# Editing an antibody Fv against a glyoxalase-family protein

The target was a putative member of the glyoxalase/bleomycin resistance protein/dioxygenase superfamily from Pseudomonadota. Its binding site comprised a helix bearing acidic, hydrophobic and histidine side chains, the loops at either end, and the edge of a neighbouring helix.

Target sequence: MASVRVVGTNHTSFTVRSLDRAIALFRDGLGFEMLSKGPRDPAAIQAITGVVGGDVTIAFLQGPSHRVELIEYHAPAARGSSAPRPCDSGFAHLALDVDDMDTALVVAHEHGLGLLGAVYVIDQGPNAGRRVAYFRDDNGLTLEFLEAKA

The binder was an antibody Fv with a heavy chain (HC) and a light chain (LC), each numbered sequentially. Residues without a chain label belong to the target.

Starting design: VH: EVQLLESGGGVVQPGGSLRLSCAASGFTFSKYAMNWVRQAPGRGLEWVSAIMPDGDSTYYADSVKGRFTISRDNSKNTLYLQMNSLRAEDTAVYYCAKFVGVTKKKGKYIFKSYWGQGTLVTVSS VL: DIVMTQSPLSLPVTPGEPASISCRSSQSRGPGGQVALVDWYLQKPGQSPQLLIYLVSKRFSGVPDRFSGSGSGTDFTLKISRVEAEDVGVYYCMQRVGFPYTFGQGTRLEIK

This is the structural model for those sequences.
Amino acid sequence: MASVRVVGTNHTSFTVRSLDRAIALFRDGLGFEMLSKGPRDPAAIQAITGVVGGDVTIAFLQGPSHRVELIEYHAPAARGSSAPRPCDSGFAHLALDVDDMDTALVVAHEHGLGLLGAVYVIDQGPNAGRRVAYFRDDNGLTLEFLEAKA
Amino acid sequence: EVQLLESGGGVVQPGGSLRLSCAASGFTFSKYAMNWVRQAPGRGLEWVSAIMPDGDSTYYADSVKGRFTISRDNSKNTLYLQMNSLRAEDTAVYYCAKFVGVTKKKGKYIFKSYWGQGTLVTVSS
Amino acid sequence: DIVMTQSPLSLPVTPGEPASISCRSSQSRGPGGQVALVDWYLQKPGQSPQLLIYLVSKRFSGVPDRFSGSGSGTDFTLKISRVEAEDVGVYYCMQRVGFPYTFGQGTRLEIK
């Protein structure tokens, strides 16, 4: 039996309401490095995504082991937003290992991310003893922070 | 030295307007959410409004929604509160505040919080 | 809106004795979870509020170790192990869990 060979993970992407707010979170709050920021050709956007008339600005940011793409659409005018709950089909989030949950809570709050639940101490399995929390903003991001062991 | 200096308070009639300012110095103002908190004479603290670093995400207490507008000018390190349709119950000392936030110096996390000295708004005929 | 309810509202204390102030949130983050966004402030007479405790239990820089915070679920406590004269003022808890942010009513600590 044959299958395609995945050779790596390139990036995770988020479409956000405000690109500058999302950049501030990842660069200033989470220490990611800005790699690039700029527009894209609407014809290329349509060819790739199927979105007609897509006027976008895209930023790439590099974390310690992962790259994030952040996209703001300026057109088309008819754009929606979604906030699926963790139990809804289509929900996705990005989990990041953090060195300190107290710092992560303050940073998340400063950048408009609110807890979906509470900070939880994992009590079983390979992550036992680590703190975990889910955060969501009104900008289109859902993140999970998982505190590294001391 | 960090300073938050409020101004623009005064006496105004019901239905009137005032604009409060808060001049910030000694920290990177543009990186942090900012808040207005008020305290009526002899009363407790009441959170009024917050604005995120980008200036576009704003939040209000129900008691002021539709009447007050928070804004910021990051190039001037200044926070504003436009207060319209003022009522007697808006009489208070208004504080500009940066709630606890974090910065990193020399590889170490440092937690900071700052409050101004307040400016008095009196709404009376 | 999340209501923060403090008790007592007035707390006369003899210098050198302990003091304890309770704060209860009208909302919980569920069984077994940790509520992390509760702060404590002191407003001394004629002064702006100053932060004492953040994230339920973390002492802010420069705050003496006689102050401690604790709590879980909906119940939060500020303790002063030995009250000193400079501790006089009004103590407030505040939640930053969700907008609108809300303060407790305040607890006035006075020397007997």

All structures were computational predictions, and the outcomes came from evaluating their interfaces rather than from measurement.

## Trial 1: HC Val100Lys + LC Gln34Leu

Incorporating HC Val100Lys + LC Gln34Leu was predicted to reduce affinity. HC Val100, in CDR-H3, had grazed Val106 and Glu110, while LC Gln34, in CDR-L1, had shared a backbone-to-backbone hydrogen bond with Val119. The variant could not be placed reliably, and neither edit could be singled out. The starting design remained the running best.

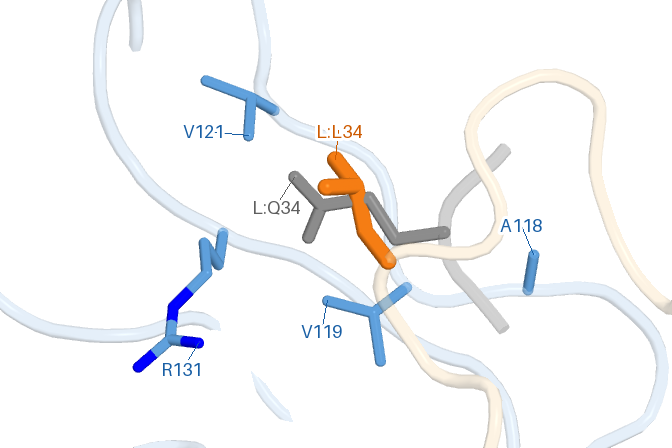
LC Gln34Leu is overlaid on the earlier pose near Ala118, Val119, Val121 and Arg131, with the old side chain gray, the new one orange and target residues blue. In every panel, a dashed line is a polar contact in that particular model; some don't hold up in repeat predictions, and the text doesn't count them.

## Trial 2: HC Tyr109Leu

Predicted binding under HC Tyr109Leu was impaired. This CDR-H3 tyrosine had hydrogen-bonded to Asp99 and rested against both Asp99 and Thr103. With leucine, the pose became uncertain. A side chain with no hydrogen-bond donor was probably a poor partner for the carboxylate.

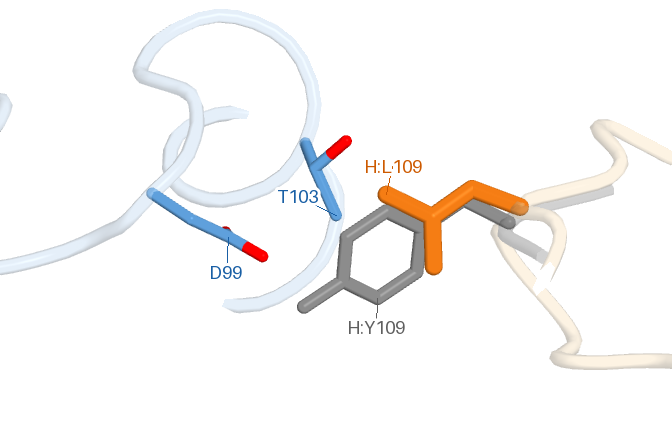
HC Tyr109Leu is shown with Asp99 and Thr103.

## Trial 3: LC Leu55Gly

The computed change in binding for LC Leu55Gly was a decrease. The CDR-L2 leucine had lain against Asp102 and Leu105 on the helix. Glycine gave no dependable pose, plausibly because removing the side chain left that surface uncovered.

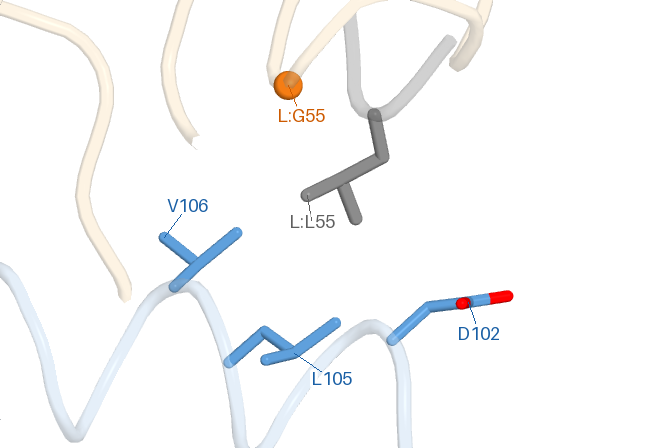
LC Leu55Gly is shown with Asp102, Leu105 and Val106.

## Trial 4: HC Val102Trp

With the running best as the baseline, HC Val102Trp lowered predicted affinity. The CDR-H3 valine had nestled against Thr103 and Val106, whereas the tryptophan variant had no clear placement. An indole ring may have been too bulky for a spot so close to the helix.

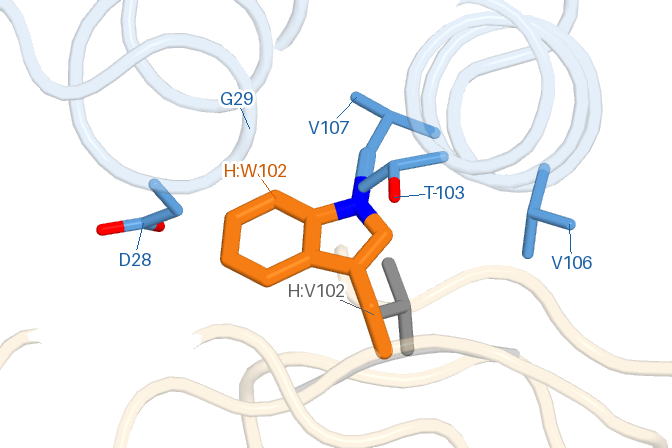
HC Val102Trp is shown with Asp28, Gly29, Thr103, Val106 and Val107.

## Trial 5: HC Tyr109Asn

The prediction for HC Tyr109Asn was that binding went down. As with leucine, no trustworthy pose emerged to replace the tyrosine's contacts with Asp99 and Thr103. Asparagine can donate hydrogen bonds but is much shorter, which suggested that reach mattered as well as polarity.

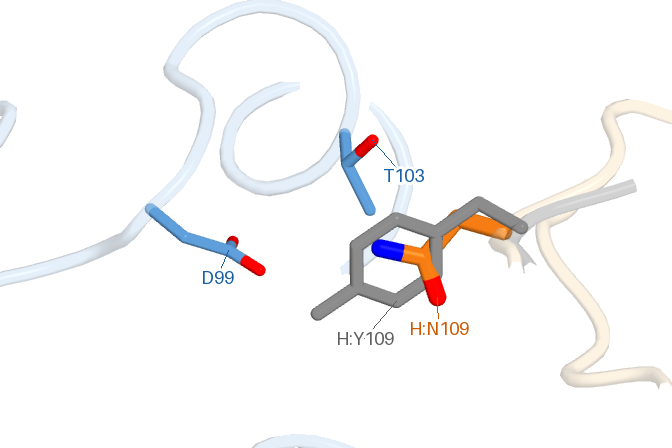
HC Tyr109Asn is shown with Asp99 and Thr103.

## Trial 6: HC Phe111Met

Incorporating HC Phe111Met was expected to reduce affinity. The CDR-H3 phenylalanine had covered Thr103 and Val106, and methionine left the binding mode unresolved. Both are hydrophobic, so the ring's broad, rigid shape may have been what counted. After this trial, the starting design was still the running best.

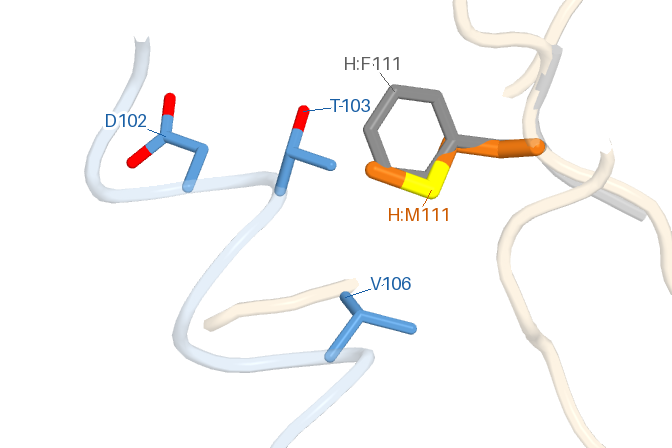
HC Phe111Met is shown with Asp102, Thr103 and Val106.

## Trial 7: HC Tyr109Arg + LC Ala36Tyr

Modelled binding under HC Tyr109Arg + LC Ala36Tyr was improved, and both edits entered the running best. HC Arg109 replaced the tyrosine's hydrogen bond to Asp99 with a salt bridge, and it both touched and hydrogen-bonded to Thr103. Its long, positive side chain plausibly supplied the reach and donor groups that leucine and asparagine could not combine. In CDR-L1, LC Ala36 had made no lasting contact, but the larger tyrosine lay against hydrophobic Leu105 and Val119.

Elsewhere, HC Tyr59 settled against Asp138, the HC Val102 backbone hydrogen-bonded to Glu110, and LC Arg29 bonded to the Gly117 backbone. HC Phe111 lost touch with Thr103. Neither edit was tested alone, so the credit belonged to the pair.

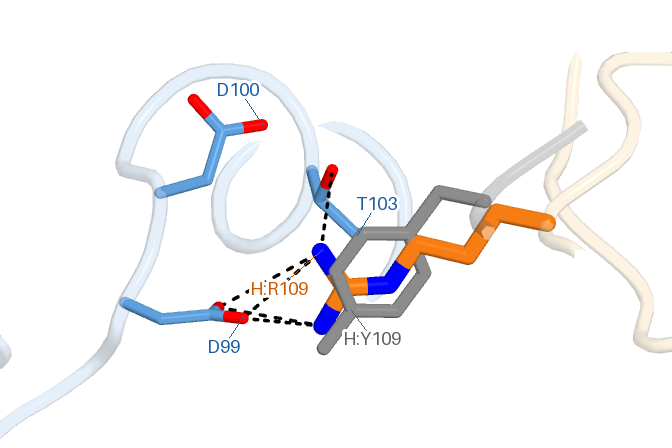
HC Tyr109Arg is shown with Asp99, Asp100 and Thr103.

## Trial 8: LC Leu55Tyr

The computed change in binding for LC Leu55Tyr was a large decrease. In the running best, the leucine had fitted against Asp102, Leu105 and Val106. Tyrosine yielded no reliable pose. Taken with the glycine result, this suggested a space suited to a medium-sized aliphatic side chain.

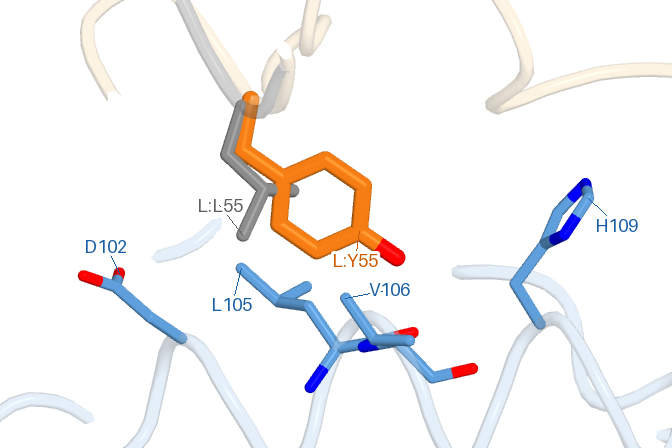
LC Leu55Tyr is overlaid on the earlier pose near Asp102, Leu105, Val106 and His109.

## Trial 9: HC Tyr32Ser

Against the running best, HC Tyr32Ser raised predicted affinity, and it was carried forward. The CDR-H1 tyrosine had leaned on Glu110, while serine made no persistent target contact. However, HC Lys98 gained a salt bridge to Glu110, and LC Leu37 met Leu105. Removing the ring may have given the lysine access to the carboxylate, so the benefit appeared to be indirect.

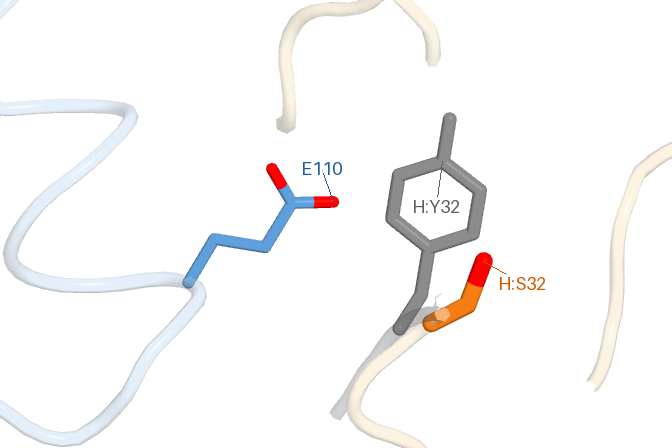
HC Tyr32Ser is shown with Glu110.

## Trial 10: HC Met52Leu

The prediction for HC Met52Leu was that binding went up sharply, and the edit joined the running best. In CDR-H2, methionine had contacted His111, whereas leucine sat against Arg21 and Gly112. Its compact, branched shape may have fitted better beside the glycine at the helix end.

The HC Ala33 backbone also regained a hydrogen bond to Glu110, and LC Arg29 added one to the Leu115 backbone. LC Lys58 lost its packing against Asp102. Changes across both chains suggested that the whole Fv had settled differently.

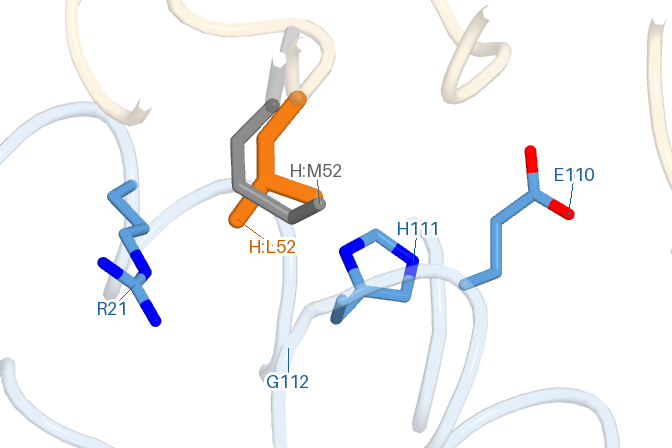
HC Met52Leu is shown with Arg21, Glu110, His111 and Gly112.

## Trial 11: LC Arg96Ser

Incorporating LC Arg96Ser was predicted to reduce affinity, so the arginine stayed. At this CDR-L3 position, both arginine and serine touched His109 and hydrogen-bonded to it. The contacts therefore did not explain the loss.

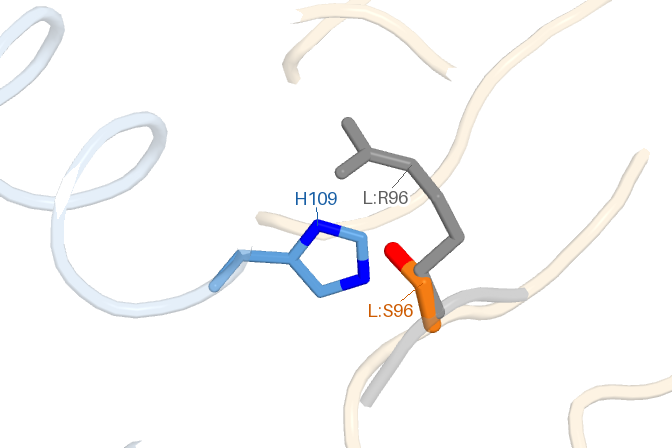
LC Arg96Ser is shown with His109.

## Trial 12: LC Gly33Lys + LC Tyr101His

Predicted binding under LC Gly33Lys + LC Tyr101His was impaired, and neither edit was kept. The CDR-L1 glycine had brushed Ala118 and Val119, while lysine found no stable partner. In CDR-L3, histidine retained the tyrosine's hydrogen bond to His109, but the smaller ring no longer packed there.

HC Leu52 also lost Gly112, and LC Arg29 lost its bonds to the Leu115 and Gly117 backbone. Either edit could have caused these wider losses.

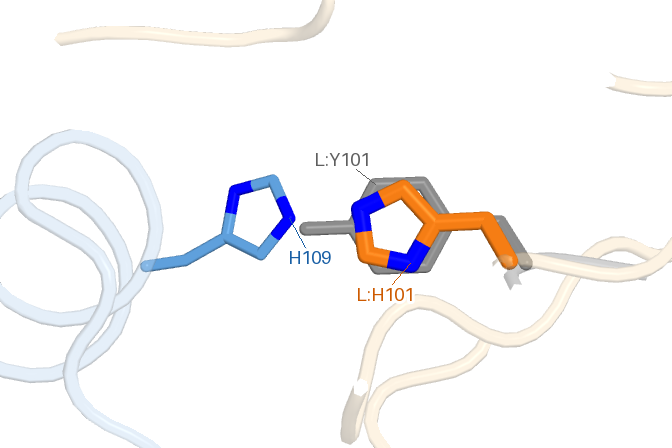
LC Tyr101His is shown with His109.

## Trial 13: HC Val102Leu + LC Arg29Lys

The computed change in binding for HC Val102Leu + LC Arg29Lys was a steep decrease, and the pair was dropped. HC Leu102 contacted Val107 instead of Thr103 and Val106, consistent with a larger side chain fitting the valine's spot poorly.

In CDR-L1, LC Arg29 had lain against Gly117 and hydrogen-bonded to the backbone of both Leu115 and Gly117. Lysine kept only the Gly117 bond and shifted its packing to Ala118. A guanidinium group can span backbone carbonyls more readily than an amine can, although the edits' effects could not be separated. LC Lys58 regained packing against Asp102, without offsetting the loss.

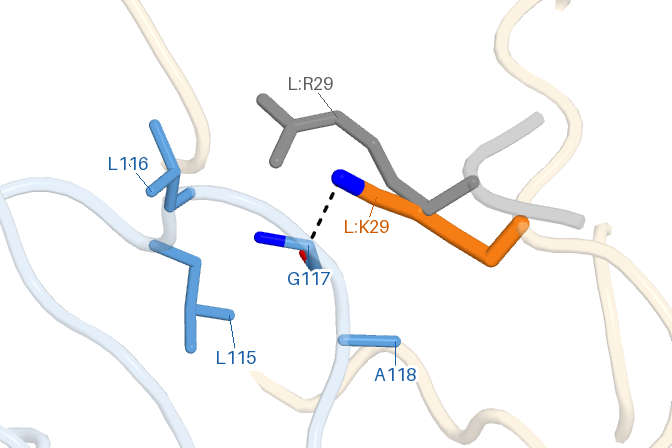
LC Arg29Lys is shown with Leu115, Leu116, Gly117 and Ala118.

## Trial 14: LC Arg29Ala

Relative to the running best, LC Arg29Ala greatly lowered predicted affinity and was not kept. Alanine held none of the arginine's contacts with Leu115 and Gly117. Nearby, LC Gln34 lost its backbone bond to Val119. LC Tyr36 left Leu105, touching Leu115 and Ala118 and hydrogen-bonding to the Val119 backbone instead. This single edit suggested that the arginine anchored CDR-L1 along the target loop.

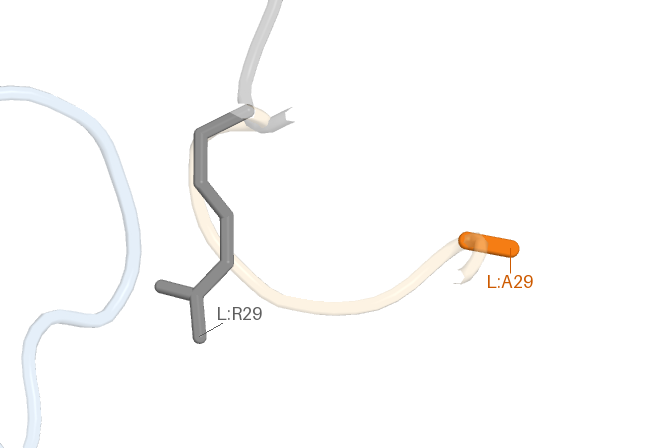
LC Arg29Ala is shown with the old binder overlaid on the new pose and no target residue near enough to draw.

## The overall best design

The overall best came from trial 10 and carried HC Tyr32Ser + HC Met52Leu + HC Tyr109Arg + LC Ala36Tyr. Its predicted binding was far better than the starting design's, and its interface was modelled with confidence.

Final design: VH: EVQLLESGGGVVQPGGSLRLSCAASGFTFSKSAMNWVRQAPGRGLEWVSAILPDGDSTYYADSVKGRFTISRDNSKNTLYLQMNSLRAEDTAVYYCAKFVGVTKKKGKRIFKSYWGQGTLVTVSS VL: DIVMTQSPLSLPVTPGEPASISCRSSQSRGPGGQVYLVDWYLQKPGQSPQLLIYLVSKRFSGVPDRFSGSGSGTDFTLKISRVEAEDVGVYYCMQRVGFPYTFGQGTRLEIK

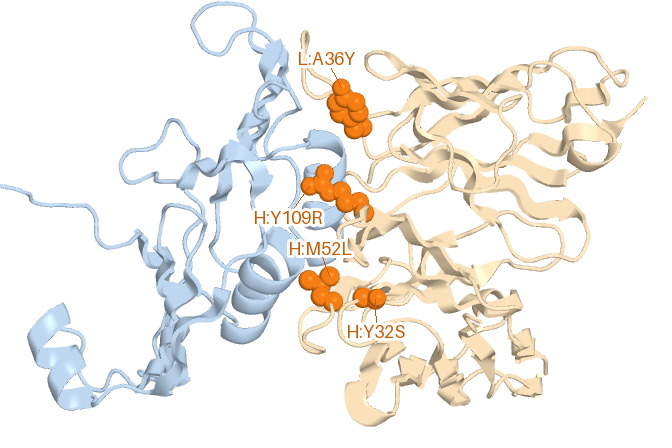
The whole final complex is shown with the target pale blue, the binder pale orange and the side chains that differ from the start as orange spheres.

## What this target wants from a binder

The predictions favored hydrophobic side chains of well-matched size along the helix around Thr103, Leu105 and Val106: valine at HC 102, phenylalanine at HC 111 and leucine at LC 55. Tyrosine at LC 36, introduced together with HC Arg109, extended that cover to Val119.

Around this patch, the favored design met acids with positive charges: HC Arg109 at Asp99, LC Lys58 at Asp102, HC Lys31 at Asp28, and HC Lys98 at Glu110, apparently helped by a small serine at HC 32. Leucine at HC 52 suited Arg21 and Gly112, beside hydrogen bonds from HC Asp54, HC Ser57 and HC Tyr59. LC Arg96 and LC Tyr101 held His109, while LC Arg29 and LC Gln34 gripped the backbone of the Leu115–Val119 loop.

The predictions disfavored short side chains at HC 109, extra bulk at HC 102, methionine at HC 111, glycine or tyrosine at LC 55, and serine at LC 96. They also weighed heavily against removing the long, backbone-binding arginine at LC 29.